# A minibinder against 2-C-methyl-D-erythritol 4-phosphate cytidylyltransferase

A valine at the end of the target's last helix stood out at this site, ringed by the starting binder's aromatic side chains. The target was 2-C-methyl-D-erythritol 4-phosphate cytidylyltransferase from the Terrabacteria group, and the binder had 94 residues. The structures and binding effects, however believable, were computed and never measured.

Target: MVSVVLVMAGKGSRMNKNVNKVLLPLGQKLVFEHSLDTFKSLGCEVICVVSKDDYPMISERLKHVKFTFGGQTRQESVMNGLKECSGDYVLIHDAARPFISESVVREIISSYKLNEAILCHHNVKDTIKCFTNDGVSTLNRASLIAASTPQCASLEVLNEVYQKASNDAFVATDDLSLIERYRPDIKINYVLANEESFKITTPLDYELAKLIVEVKK

Starting binder: SFFANWDANDPASRRRAMRLAERLLRQVRRYRDDDDEDMVAVMRRALQEARSDEDLDRFVARYTPQEAMMLRLAHFLFQRLSDEQRREFLREMQ

Folding the sequences together gives this model.
């Protein structure tokens, strides 16, 4: 059985509004409900990790949704979500990516190996400069990927690496970097995510998402 | 395919496609990337050069997900425009 931790808490950037972007209207649903529905349609157990501050605004929508409350950081929020998982393999997904495709999720569900991780990604287009003690260098884009979600591994491995990160007070920027650090023996497989699955981070991203919904219907 | 297949022969569908194309163009005009590339010019070129979904796949491969989606939406909507609407839309991008 596959569980999904849908991260809605641990708030990142705002779009010049006081409202969490995953709670914004997007068609006939809220942003987070698009990926929630995709995972549910594929038979996944979904745990929404909700900010306590956001709960009063969406409590009616959560009546038929398995949820838990987030912590002070994204890392704590994921840990809280993992505690509620019943599946042996877990997909950690950012609710700000409403348009993860059914085909990508189905590929993960049909092909995962319990002892291996999966990282969804996009291509790097931008020139990336790396500052080191010896100066600046330009990275080879062909050797780079942009990490996306879902990020996937066994519940056992995720619980282990998140606990170790907590014990060390180590803060990662994504989920699978914890596996790189604490369980480097685990093979990571890479899946190219659909282009629609960009993260809504700016007002222009939100306008683009609204156009996507209009075209779908 | 992610997008619904619209009835290109329905005048209401053509009007809706034009409204959404113009709305998209406004968003693309506001877009900035780190390479200072003019995404309106890129979009115009994609609409003139991509003859098939395969051509479009190759064209967008070097762009970010947001940029690729801008180009794919533009292509989808453009295919649903009348010939007169297509000419008008291309003129607007100059």
């Amino acid at each position: 059985m596959v569980s999904v931790v849908l991260v809605m808490a641990g708030k990142g950037s705002r779009m010049n509004k006081n409202v969490n972007k995953v709670l914004l209207p997007l068609g006939q649903k809220l942003v987070f409900e698009h990926s929630l529905d995709t995972f549910k349609s594929l038979g996944c157990e979904v745990i929404c990790v909700v900010s306590k501050d956001d709960y009063p605004m969406i409590s009616e929508r959560l009546k038929h949704v398995k949820f838990t409350f987030g912590g002070q950081t994204r890392q704590e929020s994921v840990m809280n979500g993992l505690k509620e998982c019943s599946g042996d393999y877990v997909l950690i997904h950012d609710a700000a990516r409403p348009f993860i495709s059914e085909s990508v999720v189905r590929e993960i569900i049909s092909s995962y190996k319990l002892n291996e991780a999966i990282l969804c990604h996009h291509n790097v287009k931008d020139t990336i400069k790396c500052f080191t003690n010896d100066g600046v260098s330009t990275l080879n884009r062909a050797s780079l990927i942009a990490a996306s979600t879902p990020q996937c591994a066994s519940l056992e491995v995720l619980n282990e690496v998140y606990q170790k990160a907590s014990n060390d007070a180590f803060v990662a920027t994504d989920d699978l970097s914890l596996i790189e650090r604490y369980r480097p023996d685990i093979k990571i497989n890479y899946v190219l995510a659909n282009e629609e699955s960009f993260k809504i981070t700016t007002p222009l991203d939100y306008e683009l998402a609204k156009l996507i919904v209009e075209v779908k219907k | 395919s992610f997008f619904a297949n619209w009835d290109a022969n329905d005048p209401a569908s053509r009007r809706r496609a034009m409204r959404l194309a113009e709305r998209l163009l406004r968003q693309v005009r506001r877009y900035r990337d780190d390479d200072d590339e003019d995404m309106v010019a890129v979009m115009r070129r994609a609409l003139q050069e991509a003859r098939s979904d395969e051509d479009l796949d190759r064209f967008v491969a070097r762009y970010t997900p947001q940029e690729a989606m801008m180009l794919r939406l533009a292509h989808f909507l453009f295919q649903r425009l009348s010939d007169e609407q297509r000419r008008e839309f291309l003129r607007e991008m100059q």

Each round mutated the running best, initially the starting binder, and only a predicted improvement was carried forward.

## The binder's N-terminal region and helix 4

Round 1 paired A4G with R87E. Binder Ala4, in the opening loop, grazed target Val215 and Lys216, while Arg87 in helix 5 had no lasting contact. Per the model, binding moved neither up nor down. Neither new residue engaged the target, and binder Arg16 lost its salt bridge to target Glu214 at no apparent cost.

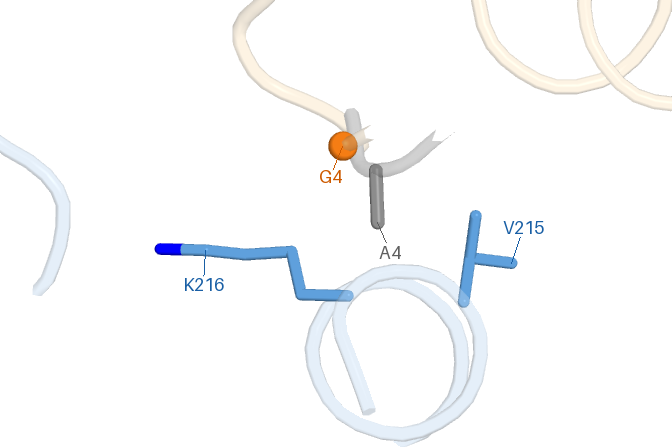
A4G beside target Val215 and Lys216, with the old side chain gray, the new orange and target residues blue. In every panel, a dashed line is a polar contact in that particular model; the description keeps to bonds found in a majority of the models.

Round 2 combined L20H and M69K. Leu20 in helix 1 lay against target Glu214, and Met69 in helix 4 against target Glu195, Glu196, Phe198 and Ile212. The variant likely ranked far below the running best. It could not be placed reliably. Burying lysine's charge beside hydrophobic residues may have been costly, though L20H could share the blame.

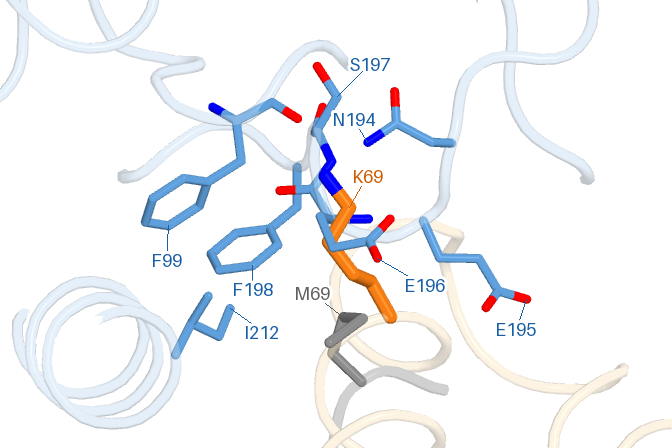
M69K overlaid on the earlier pose, near target Glu195, Glu196, Phe198 and Ile212.

Round 3 brought F2W and A68Y. Binder Phe2 nestled among target Phe99, Glu196, Ile212 and Lys216, and binder Ala68 met target Glu195. Predicted binding got worse. Tyr68 kept its partner, but Trp2 rested on target Val215 and Lys216, suggesting that the larger ring did not fit the original niche.

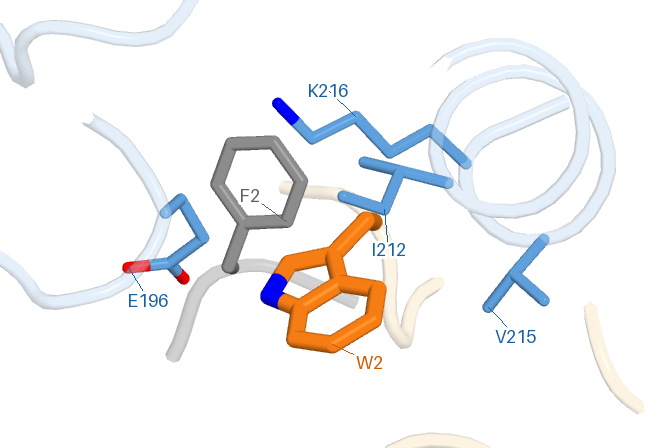
F2W with the old binder overlaid on the new pose, near target Glu196, Ile212, Val215 and Lys216.

Round 4 tried R16Y and T64D. Binder Arg16 held target Glu214 by both side chain and backbone, and binder Thr64 leaned on target Lys125. The computed effect was a large reduction in binding. No dependable pose emerged, leaving the cause open.

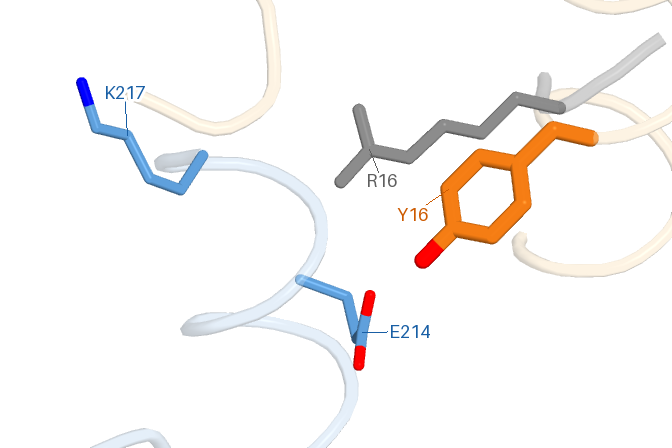
R16Y overlaid on the earlier pose, beside target Glu214 and Lys217.

## Along the target's last helix and beside its Lys125

Round 5 made R30Y in helix 1, where arginine touched target Leu204, and Y63V in a loop that brushed target Lys125. Modelled binding moved downward. Both replacements kept those contacts, so the reason was unclear, although binder Leu73 slipped off target Ile212.

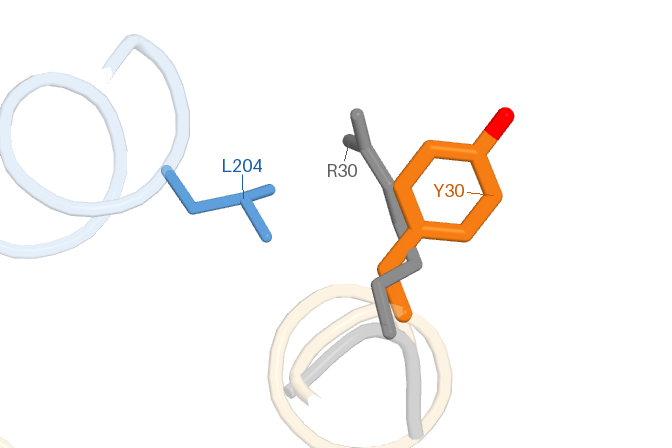
R30Y beside target Leu204.

Round 6 joined A4G with M70I. Binder Ala4 skimmed target Val215 and Lys216, and Met70 in helix 4 sat on target Leu208. The variant likely ranked above the running best, and both mutations were kept. Gly4 made no lasting contact, Ile70 stayed on target Leu208, and binder Tyr31 reached target Pro203, though some other contacts lapsed. The stiffer, branched isoleucine may have suited the leucine surface, but it was never tested alone.

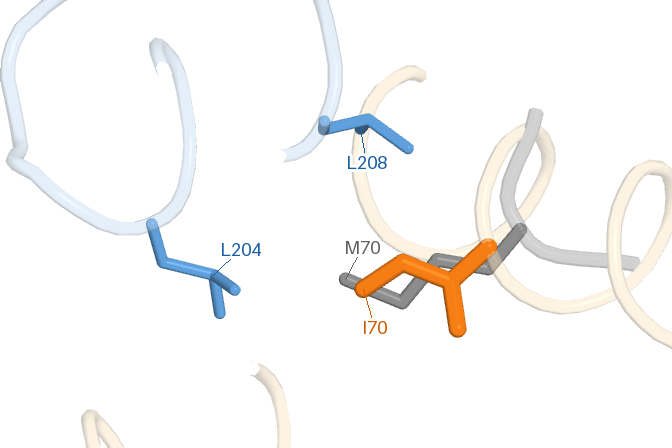
M70I beside target Leu204 and Leu208.

Round 7 introduced R23W and T64W. Binder Arg23 lay on target Leu211, near the like charge of target Lys210, and binder Thr64 now only grazed target Lys125. Predicted binding got much worse. The complex was too uncertain to interpret, though either tryptophan might have been too bulky.

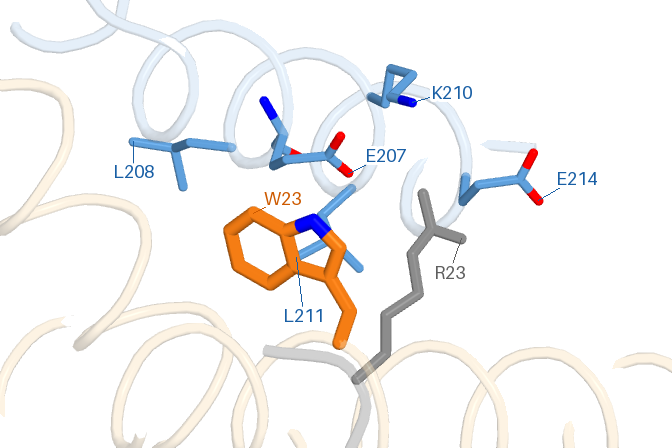
R23W overlaid on the earlier pose, near target Glu207, Lys210 and Leu211.

Round 8 applied D35Q and D36G to loop aspartates without stable target contacts. The computed effect was improved binding, and both were carried forward. Gln35 brushed target Leu204, Gly36 stayed free, and binder Thr64 settled back on target Lys125. Removing negative charge may have helped, since this loop had started near target Asp126, but the direct contacts explained little.

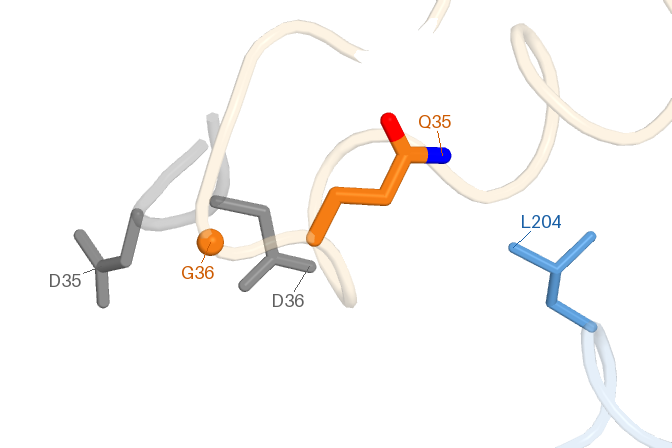
D35Q and D36G near target Leu204, with the old binder overlaid on the new pose.

Round 9 tested E67L alone, at a helix 4 glutamate salt-bridged to target Lys125. Per the model, binding moved downward. Leu67 found no steady partner, and binder Thr64 also left that lysine. The charge pair probably helped secure this end of the helix.

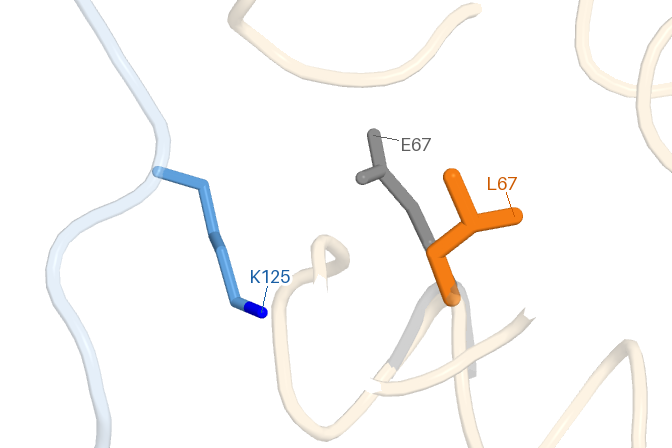
E67L beside target Lys125.

## Around target Val215

Round 10 combined L24M and F76Y. Binder Leu24 contacted target Leu211, and binder Phe76 covered target Val215. The variant likely ranked far below the running best. Both contacts survived, while binder Tyr31 left target Pro203 and binder Gln66 lost its hydrogen bond to the target Lys199 backbone. Methionine's flexibility or a poorly solvated hydroxyl might have contributed, but the size of the drop was unexplained.

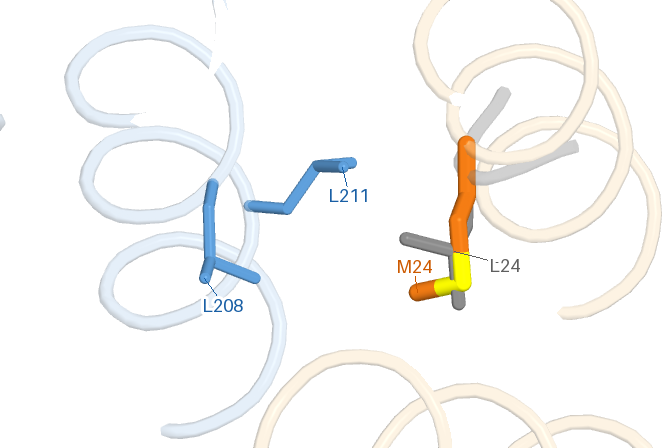
L24M beside target Leu208 and Leu211.

Round 11 made F2H and R72V. Binder Phe2 touched target Glu196, Ile212 and Lys216, and binder Arg72 formed a salt bridge with target Glu195. Predicted binding got far worse. Neither replacement held on to the target. Histidine was plausibly too polar for the niche, and valine lacked arginine's reach and charge, but their shares could not be separated.

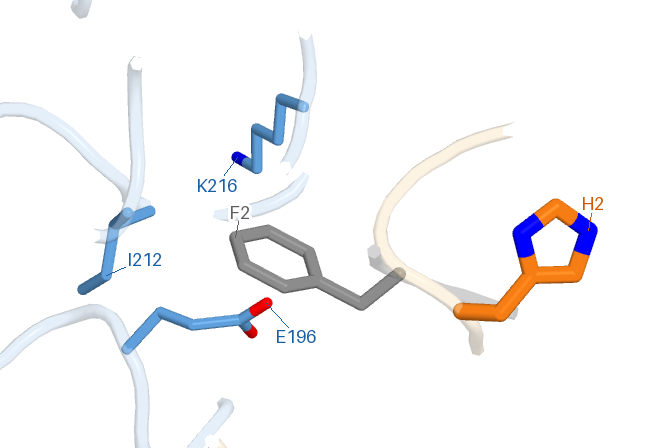
F2H near target Glu196, Ile212 and Lys216.

Round 12 put F3M and W6L in the opening loop. Both original rings pressed on target Val215, and Trp6 also hydrogen-bonded to its backbone. The computed effect was reduced binding. Met3 merely grazed target Lys216, Leu6 disengaged, and binder Phe2 shifted onto target Val215, as though the rings had together organized the loop.

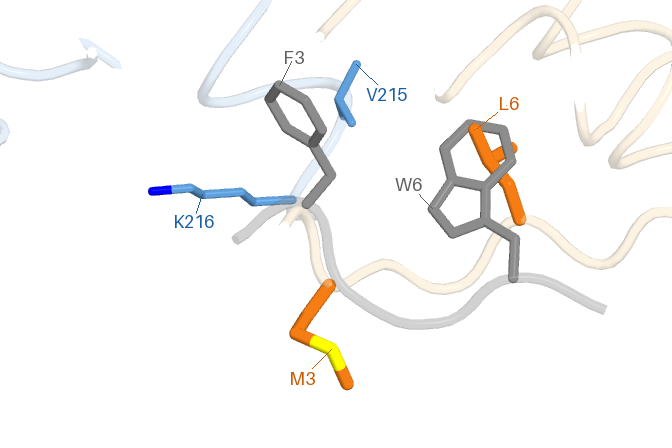
F3M and W6L beside target Val215 and Lys216.

## Target Phe198 and its surroundings

Round 13 tested Q66T, early in helix 4. The glutamine lay against target Phe198 and Asp205 and hydrogen-bonded to the target Lys199 backbone. Modelled binding moved upward, and the mutation was kept. Thr66 hydrogen-bonded to target Asp205, binder Ile70 reached target Leu204, and binder Phe2 gained target Phe99 and a backbone hydrogen bond to target Lys216. The shorter polar side chain probably let the binder seat more snugly.

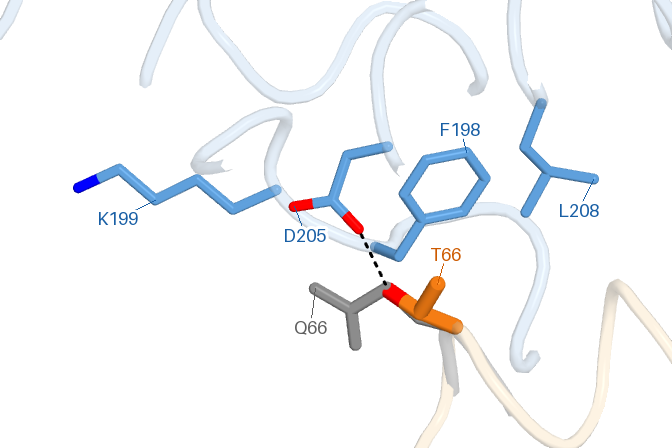
Q66T among target Phe198, Lys199, Asp205 and Leu208.

Round 14 paired P65H with M69W. Binder Pro65 fitted against target His122, Glu195 and Phe198, and binder Met69 against target Glu195, Glu196 and Phe198. The variant likely ranked far below the running best. Both new rings hydrogen-bonded to the target Glu195 backbone, but binder Phe2 and Ala61 lost their backbone bonds to the target. The added bulk may have disturbed the wider fit.

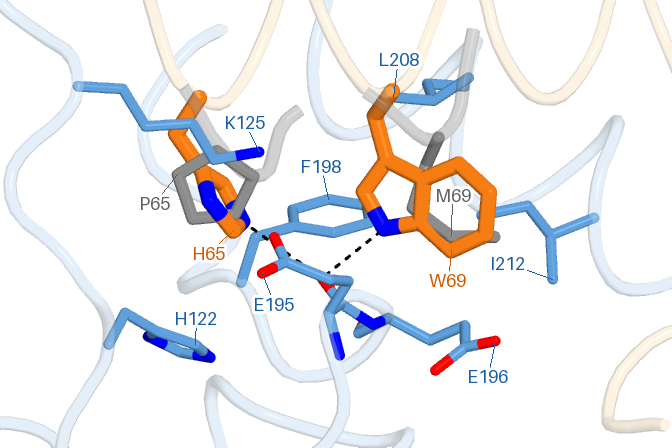
M69W and P65H near target His122, Glu195, Glu196, Phe198 and Leu208.

Round 15 isolated F2Y, adding a hydroxyl to the ring lodged among target Phe99, Glu196, Ile212 and Lys216. Predicted binding got worse. Tyr2 hydrogen-bonded to target Glu196 but gave up the other partners. Like the tryptophan and histidine variants, this suggested a niche best suited to a plain phenyl ring.

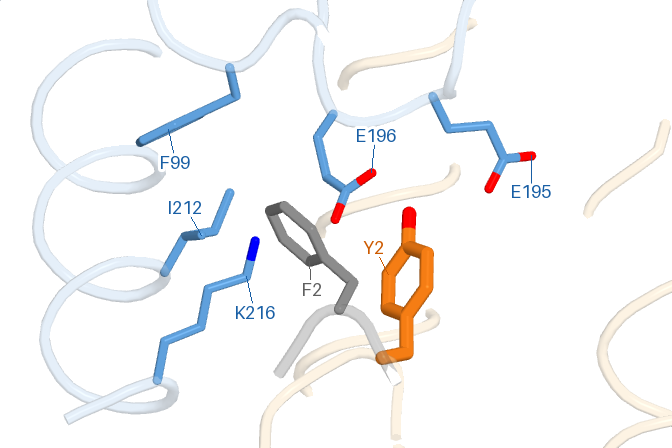
F2Y near target Phe99, Glu196, Ile212 and Lys216.

Round 16 combined D34E with T66Q. Binder Asp34 skimmed target Thr202, Pro203 and Leu204, and binder Thr66 hydrogen-bonded to target Asp205. The computed effect was sharply reduced binding. Glu34 had no stable contact. Gln66 kept the hydrogen bond and touched target Phe198, but binder Ile70 left target Leu204. That fitted the idea that length mattered at position 66, though D34E may have added to the loss.

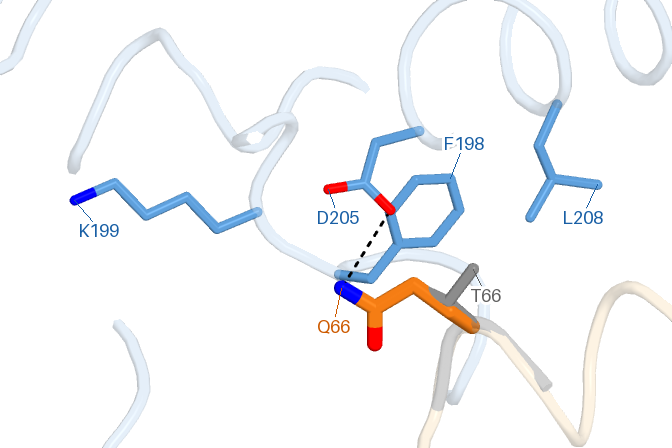
T66Q among target Phe198, Lys199, Asp205 and Leu208.

Round 17 tried M69Y alone, at the methionine resting on target Glu195, Glu196 and Phe198. Per the model, binding moved steeply downward. No trustworthy pose remained. Taken with the lysine and tryptophan variants, this suggested that the position needed a side chain both flexible and nonpolar.

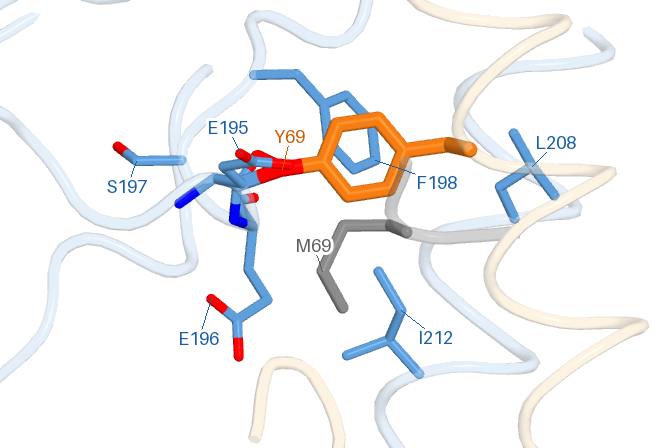
M69Y overlaid on the earlier pose, near target Glu195, Glu196 and Phe198.

Round 18 made R16W and P65N. Binder Arg16 hydrogen-bonded to the backbone of target Glu214, Val215 and Lys217, and binder Pro65 sat on target His122, Glu195 and Phe198. The variant likely ranked far below the running best. Trp16 lay on target Glu214 without those bonds, and Asn65 only brushed target His122 and Lys125. Either loss could have loosened the interface.

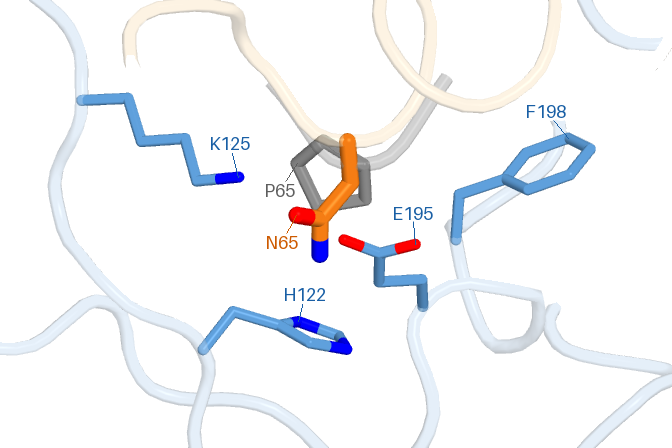
P65N near target His122, Lys125, Glu195 and Phe198.

## The whole interface

The best design came from round 13 and carried A4G, D35Q, D36G, Q66T and M70I. It was predicted to bind far better than the start, with a confidently modelled interface.

Final binder: SFFGNWDANDPASRRRAMRLAERLLRQVRRYRDDQGEDMVAVMRRALQEARSDEDLDRFVARYTPTEAMILRLAHFLFQRLSDEQRREFLREMQ

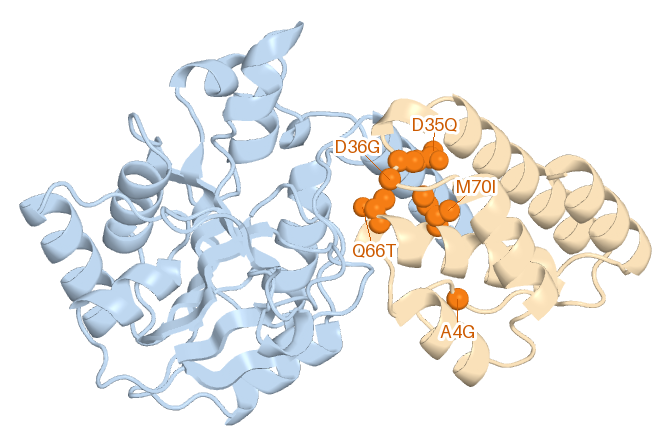
The final complex, with the target pale blue, the binder pale orange and side chains that differ from the start as orange spheres.

The predictions favored a hydrophobic cover for the target's last helix: binder Phe3, Trp6 and Phe76 around target Val215, binder Leu24 on target Leu211, and binder Ile70 on target Leu204 and Leu208. Single mutations gave the clearest preferences in the binder: phenylalanine at 2, a short hydrogen-bonding threonine at 66, glutamate at 67 facing target Lys125, and flexible, nonpolar methionine at 69. Paired mutations supported, less directly, keeping binder Pro65 for compact packing, Arg16 for backbone hydrogen bonds and Arg72 for its salt bridge, along with less negative charge at 35 and 36. The predictions disfavored extra bulk or polarity at the closely fitted positions, even when it offered a new hydrogen bond.